# Shaping a minibinder for a Listeria thioredoxin family protein

The target, a thioredoxin family protein from Listeria or a domain of it: MEIWQKTQFEQQLAERRDFILYFYTPTCGVCQLAGQLIEFVEAAQPERHFAKADLNFFPDVAEQHHIRSVPALLKYQNGQLQKISYELNNVTSIFEFVTAD

The starting design, an 80-residue minibinder: GKLSKKERLKEIKKKLQKAAKKFVKKYRKRNGGDDGSEEAEFLLEQMEAFIDLMLDLFEQNGADDEQIEKFVRNFMKFLQ

Predicted starting complex, target first:
């Protein structure tokens, strides 16, 4: 899963791209496991753009969208946030979140 | 000659399950901290459920051989 810094995220928004963004922090104990499940879904969805980012470097995004915990999975369409999931301990739920258009 | 679609799906499931077990072994070695064994078991369960989900969807939606082979190729590459 590609790691984004803020400039890459801002470029995706400016270009009105579709993407799946996974927020984690280095101190989050369960985030490694959640990230692994998301990577299974990424491998099955090669036409979708997945990325991950450390939420500590995105305080404006966290405040704007009221992201209160990690792990968090965000779905963007046309550069706009559509939905957020915090239920990242089940690969079937992650797959349904990603593929529900 | 060519295997039937049902026989091909059975072989694909067996191949993916074998690869999932190898992947989880690597995960256990890399993350063999205090609870690495429990996490590895959880991951294997999730991978097996995902394999079943994807193969069921391919059957239900009438996926052609190209769609199935693309999935298998991409997923096997990830598991290496």
């Amino acid at each position: 899963m590609e790691i984004w810094q803020k400039t890459q995220f801002e470029q995706q928004l400016a270009e009105r791209r579709d993407f799946i963004l996974y927020f984690y922090t280095p101190t989050c104990g369960v985030c490694q496991l959640a990230g692994q499940l998301i990577e299974f879904v990424e491998a099955a969805q090669p036409e979708r753009h997945f990325a991950k980012a450390d939420l500590n470097f995105f305080p404006d995004v966290a405040e704007q969208h009221h992201i209160r915990s990690v792990p968090a999975l965000l779905k963007y369409q046309n550069g706009q946030l559509q939905k957020i999931s915090y239920e990242l301990n089940n690969v079937t739920s992650i797959f349904e979140f990603v593929t529900a258009d | 000659g060519k295997l039937s679609k049902k026989e091909r799906l059975k072989e694909i499931k067996k191949k993916l399950q074998k690869a999932a077990k190898k992947f989880v072994k690597k995960y256990r070695k890399r993350n063999g901290g205090d609870d690495g064994s429990e996490e590895a078991e959880f991951l294997l369960e999730q991978m097996e459920a995902f394999i079943d989900l994807m193969l069921d969807l391919f059957e239900q939606n009438g996926a052609d051989d190209e769609q199935i082979e693309k999935f298998v190729r991409n997923f096997m590459k990830f598991l290496q």

The site is largely helical and hydrophobic. Target Leu33, Leu37, Phe40, Val41 and Ala44 form a strip beside Val91 and Phe95, bordered by the polar Gln32, Gln36 and Asn89. The binder lays helix 2 along this surface, with helices 1 and 3 adding contacts. All structures and outcomes here are computed, so they reflect predicted interface quality rather than measured affinity.

## 1. Leu43Tyr

Binder Leu43, on helix 2, rests against target Leu33 and Phe40. What happens if it becomes tyrosine?

Prediction: The variant scores far below the starting design, which remains the current lead. Tyrosine adds contacts with target Gln36 and Leu37, but binder Phe75 loses target Phe40. The rigid ring probably crowds the surrounding packing.

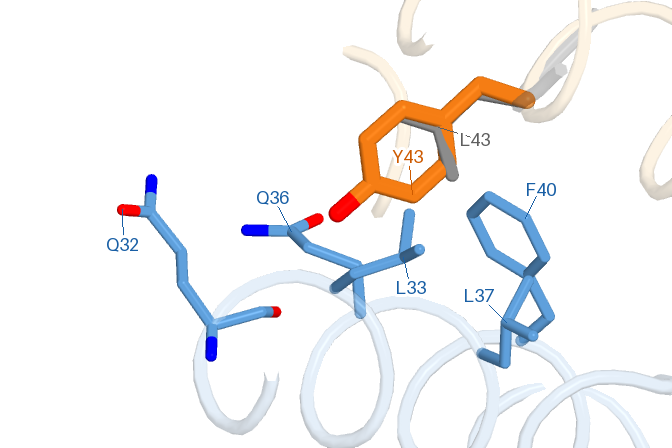
Leu43Tyr, with the old side chain in gray, the new one in orange, and target residues including Leu33, Gln36, Leu37 and Phe40 in blue. Throughout, dashed lines are the polar contacts of just the one model drawn; a bond that most other predictions lack is treated as absent in the text.

## 2. Phe42Trp

Next door, binder Phe42 touches target Leu33 and Asn89. How does a larger aromatic fare?

Prediction: It scores below the current lead. Tryptophan also reaches target Leu37, while at target Leu33 the binder's Glu39 comes in and its Leu43 drops away. The added reach may not repay that rearrangement.

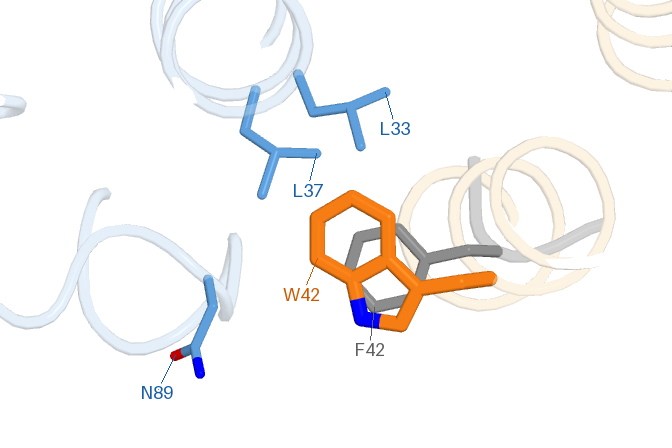
Phe42Trp beside target Leu33, Leu37 and Asn89.

## 3. Asn74Tyr

On helix 3, binder Asn74 only grazes target Ala43 and Pro46. What does tyrosine do here?

Prediction: This step comes in below the current lead. The ring settles against target Pro46, often a favorable pairing, so the contacts do not explain the decline.

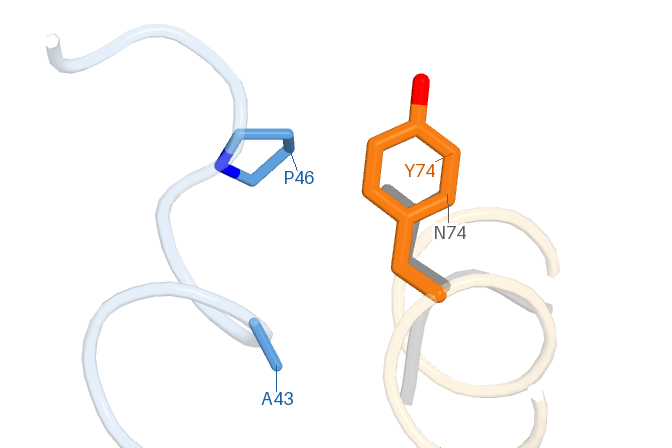
Asn74Tyr near target Ala43 and Pro46.

## 4. Tyr27Trp

Binder Tyr27, on helix 1, makes glancing contact with target Gln32, Leu33 and Gln36. What if we put tryptophan there?

Prediction: The mutation scores above the starting design and is carried forward in the current lead. Trp27 lies against target Leu33, as does binder Glu39, while binder Phe42 and Leu43 give up that contact. The broader ring plausibly covers this hydrophobic side chain better than tyrosine can.

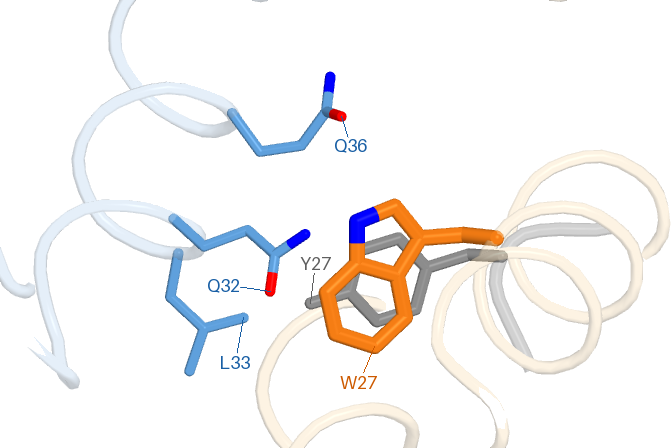
Tyr27Trp with target Gln32, Leu33 and Gln36.

## 5. Met47Ala

Binder Met47, on helix 2, leans on target Phe40. What follows from cutting it back to a methyl group?

Prediction: Alanine scores above the current lead, which now becomes Tyr27Trp/Met47Ala. Ala47 still touches target Phe40, and binder Phe42 regains target Leu33. A small side chain may let the helix settle more comfortably around the target's ring.

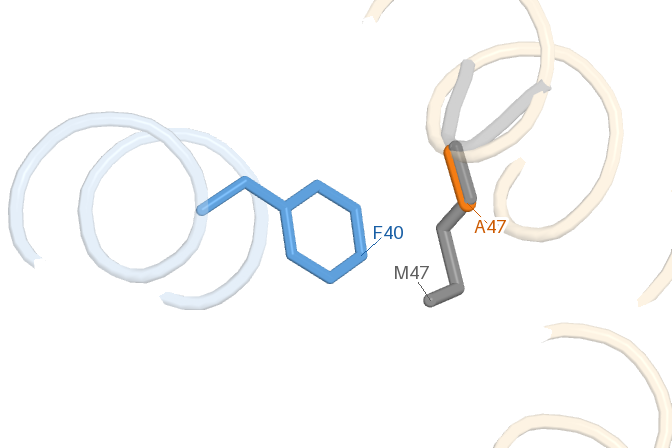
Met47Ala opposite target Phe40.

## 6. Phe50Trp

Binder Phe50, on helix 2, sits among target Phe40, Val41, Ala44, Val91 and Phe95. How does this pocket respond to tryptophan?

Prediction: The design falls far below the current lead. Trp50 keeps those neighbors and adds a hydrogen bond to the backbone of target Phe40. Contacts shuffle elsewhere, with binder Phe42 losing target Leu37 and binder Phe78 losing target Phe40. The pocket seems sized for phenylalanine, so extra bulk may disturb more than a hydrogen bond can repay.

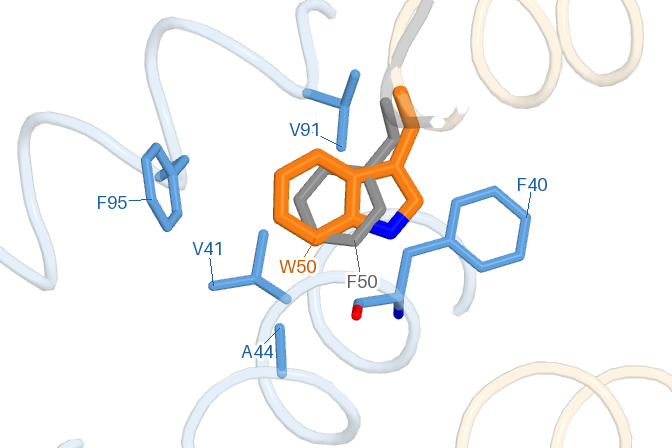
Phe50Trp among target Phe40, Val41, Ala44, Val91 and Phe95.

## 7. Ala19Gln

Binder Ala19, on helix 1, has no lasting contact with the target. Does a longer, polar glutamine change anything?

Prediction: It scores about level with the current lead and is not kept. Glutamine finds no steady partner on the target either, which likely explains the tie.

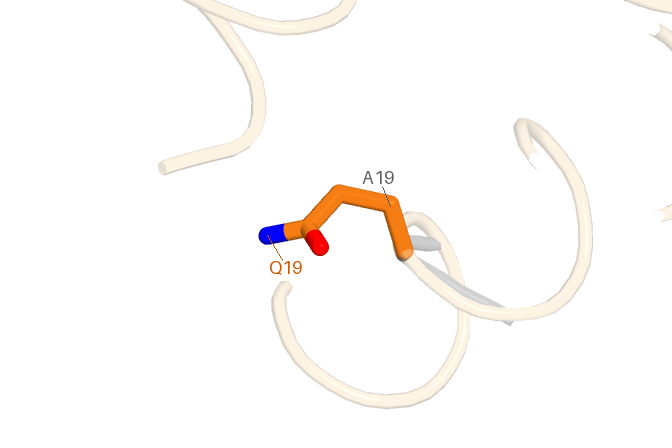
Ala19Gln, with no target residue close enough to draw.

## 8. Glu48Leu

Binder Glu48 lies on helix 2 without consistently touching the target. What comes of trading its charge for leucine?

Prediction: The result is about even, and the current lead stands. Leucine also fails to engage the target, suggesting that even on this helix a hydrophobic group needs a surface within reach to be useful.

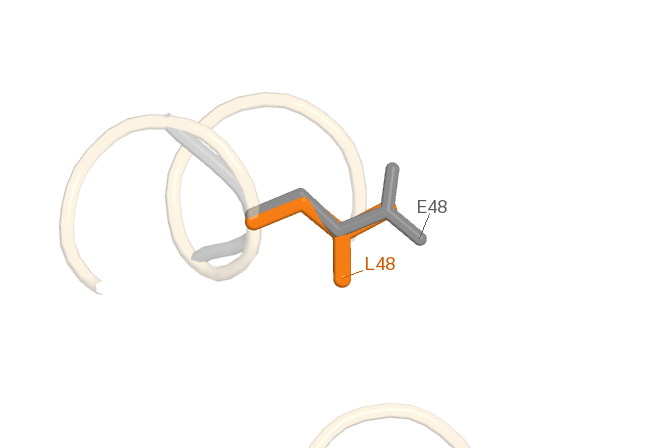
Glu48Leu, with no target residue near enough to appear.

## 9. Phe23Lys

From helix 1, binder Phe23 presses against target Gln36 and Phe40. How does lysine compare?

Prediction: Lysine scores far below the current lead. It holds no stable target contact, and binder Phe42 loses target Leu33 as well. A flexible, charged chain is probably a poor substitute for a flat, nonpolar face beside target Phe40.

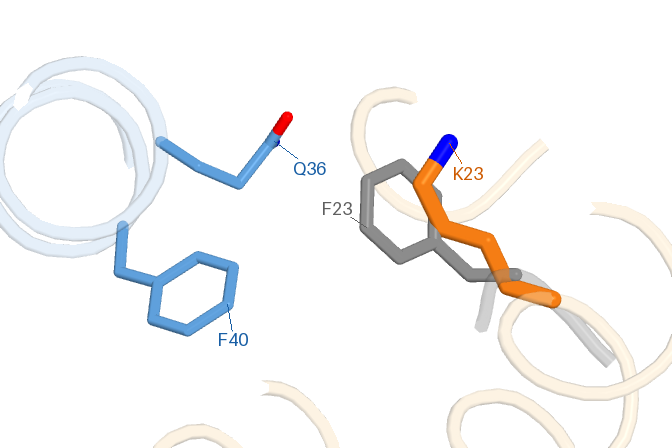
Phe23Lys with target Gln36 and Phe40.

## 10. Arg8Leu

Early in helix 1, binder Arg8 has no regular partner on the target. What does leucine do in its place?

Prediction: The variant roughly matches the current lead, so arginine stays. Neither side chain engages the target, and the interface appears indifferent to the swap.

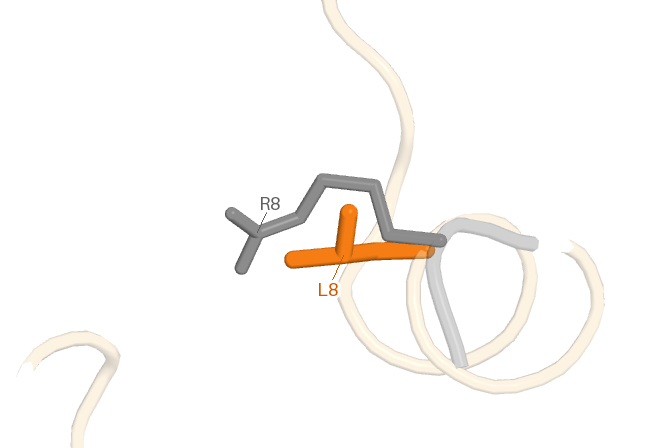
Arg8Leu, with no target residue within drawing distance.

## 11. Leu43Met

In the current lead, binder Leu43 touches target Gln36 and Phe40. What about methionine at this helix 2 position?

Prediction: Methionine scores on a par with the current lead and is not adopted. It adds target Leu33 and Leu37, while binder Phe42 loses target Leu33. Tyrosine reaches the same residues in step 1, so flexibility may be what makes methionine tolerable, although the two mutations are made in different leads.

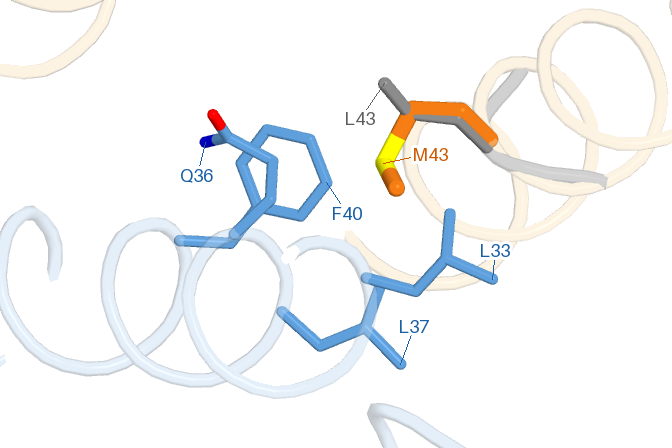
Leu43Met against target Leu33, Gln36, Leu37 and Phe40.

## 12. Gln46His

Binder Gln46, on helix 2, touches target Leu37 and hydrogen-bonds to the backbone of target Val91. How does histidine perform in that role?

Prediction: It lands about level with the current lead, which keeps glutamine. Histidine preserves both interactions, rests against target Asn90 and Val91, and adds a hydrogen bond to the backbone of target Asn89. The contacts alone do not say why this brings no gain.

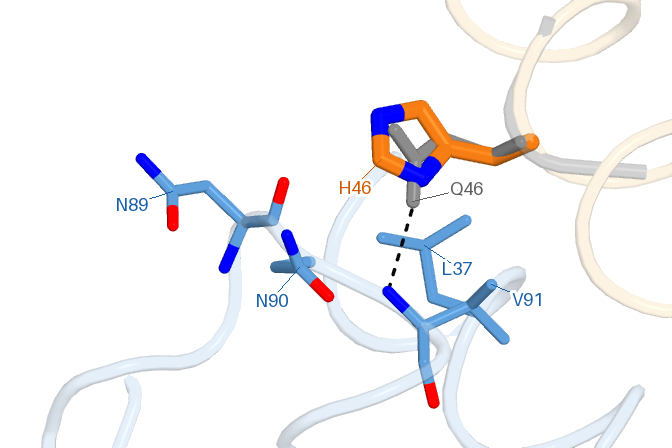
Gln46His beside target Leu37, Asn89, Asn90 and Val91.

## 13. Leu79Phe

Near the end of helix 3, binder Leu79 just brushes target Phe40. What happens with phenylalanine?

Prediction: This mutation scores below the current lead. The new ring forms no lasting target contact, and binder Phe23 loses target Gln36. Its bulk may unsettle neighboring binder side chains.

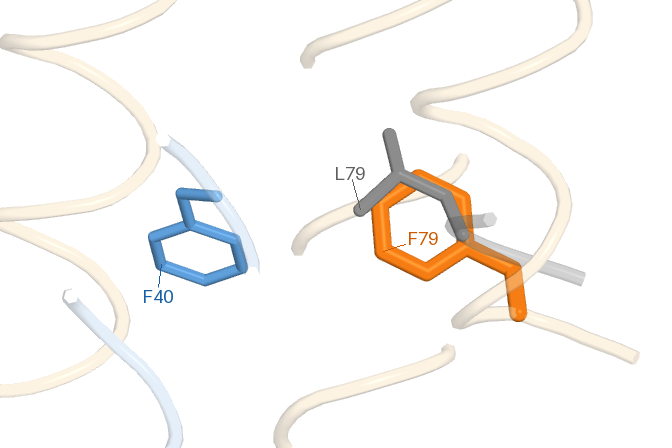
Leu79Phe near target Phe40.

## 14. Phe71Tyr

Binder Phe71, on helix 3, covers target Ala44. Does adding a hydroxyl matter?

Prediction: Tyrosine places the design below the current lead. The ring still meets target Ala44, so the contacts offer no explanation. One possibility is that the hydroxyl is partly buried without a hydrogen-bond partner.

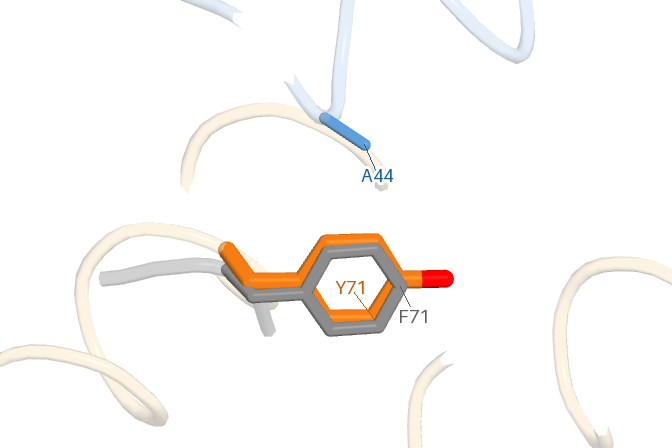
Phe71Tyr next to target Ala44.

## 15. Phe50Ile

Return to binder Phe50, in its pocket between target Phe40, Val41, Ala44, Val91 and Phe95. How does the smaller, branched isoleucine fare?

Prediction: Isoleucine scores far below the current lead. It retains only target Phe40 and Val91, and the binder shifts position. Binder Met54, Leu57 and Phe71 pick up contacts, but Phe23 and Trp27 on its first helix lose theirs. Together with step 6, this suggests that the pocket selects for size and shape as well as hydrophobicity.

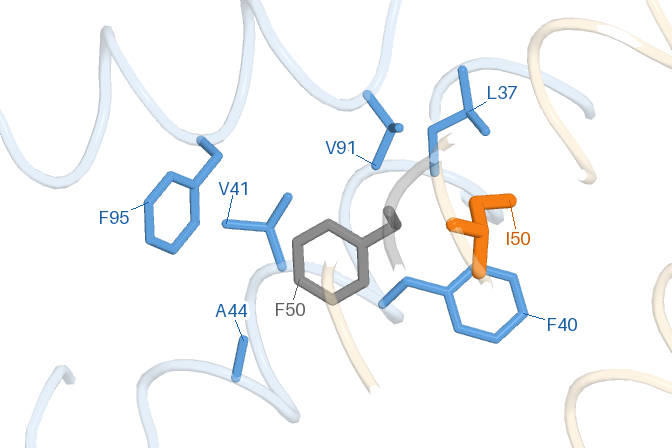
Phe50Ile among target Leu37, Phe40, Val41, Ala44, Val91 and Phe95.

## 16. Gln46Glu

Consider binder Gln46 again, lying against target Leu37 and bonded to the backbone of target Val91. What if its amide becomes a carboxylate?

Prediction: Glutamate scores about the same as the current lead and is not carried forward. Both interactions persist. Glutamine, histidine and glutamate can each accept a hydrogen bond, which may be why they perform alike.

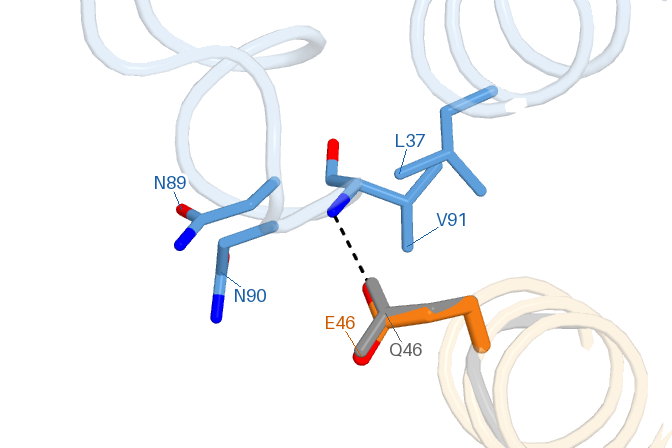
Gln46Glu with target Leu37, Asn89, Asn90 and Val91.

## What this target wants from a binder

The best design overall is Tyr27Trp/Met47Ala, which scores above the start and has a confidently predicted interface: GKLSKKERLKEIKKKLQKAAKKFVKKWRKRNGGDDGSEEAEFLLEQAEAFIDLMLDLFEQNGADDEQIEKFVRNFMKFLQ

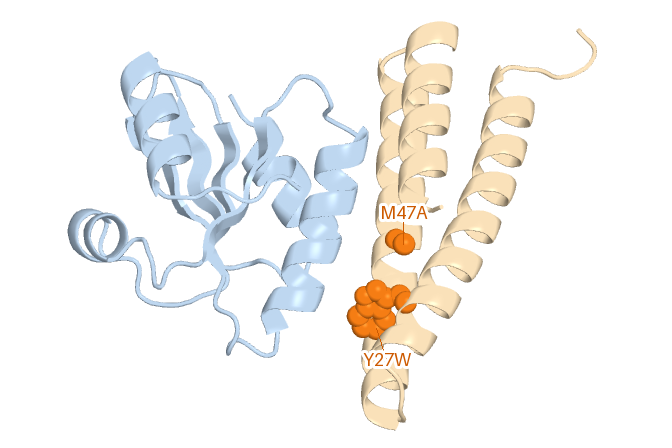
The final complex, with the target in pale blue, the binder in pale orange, and the Tyr27Trp/Met47Ala side chains as orange spheres.

The predictions favor a closely fitted hydrophobic surface around target Phe40. On the binder, that means phenylalanine at position 50 to fill the pocket, phenylalanine at 23 to flank the target's ring, a small alanine at 47, and leucine or methionine at 43. They also favor binder Trp27 and Phe42 over target Leu33, binder Phe71 over target Ala44, and a hydrogen-bonding side chain at 46 for the backbone of target Val91.

Other modelled contacts go untested by mutation. Binder Leu53, Met54 and Leu57 cover target Phe95, binder Phe75 and Phe78 meet target Phe40 and Ala43, and binder Asn31 hydrogen-bonds to target Gln32. Away from the interface, the mutations tried at binder positions 8, 19 and 48 make little difference.

The predictions weigh most heavily against resizing binder Phe50, replacing its Phe23 with lysine, or putting tyrosine at 43. They also disfavor tryptophan at 42, tyrosine at 71 or 74, and phenylalanine at 79. On this surface, added contacts alone are a poor guide, and each side chain is best judged by how it fits with its neighbors.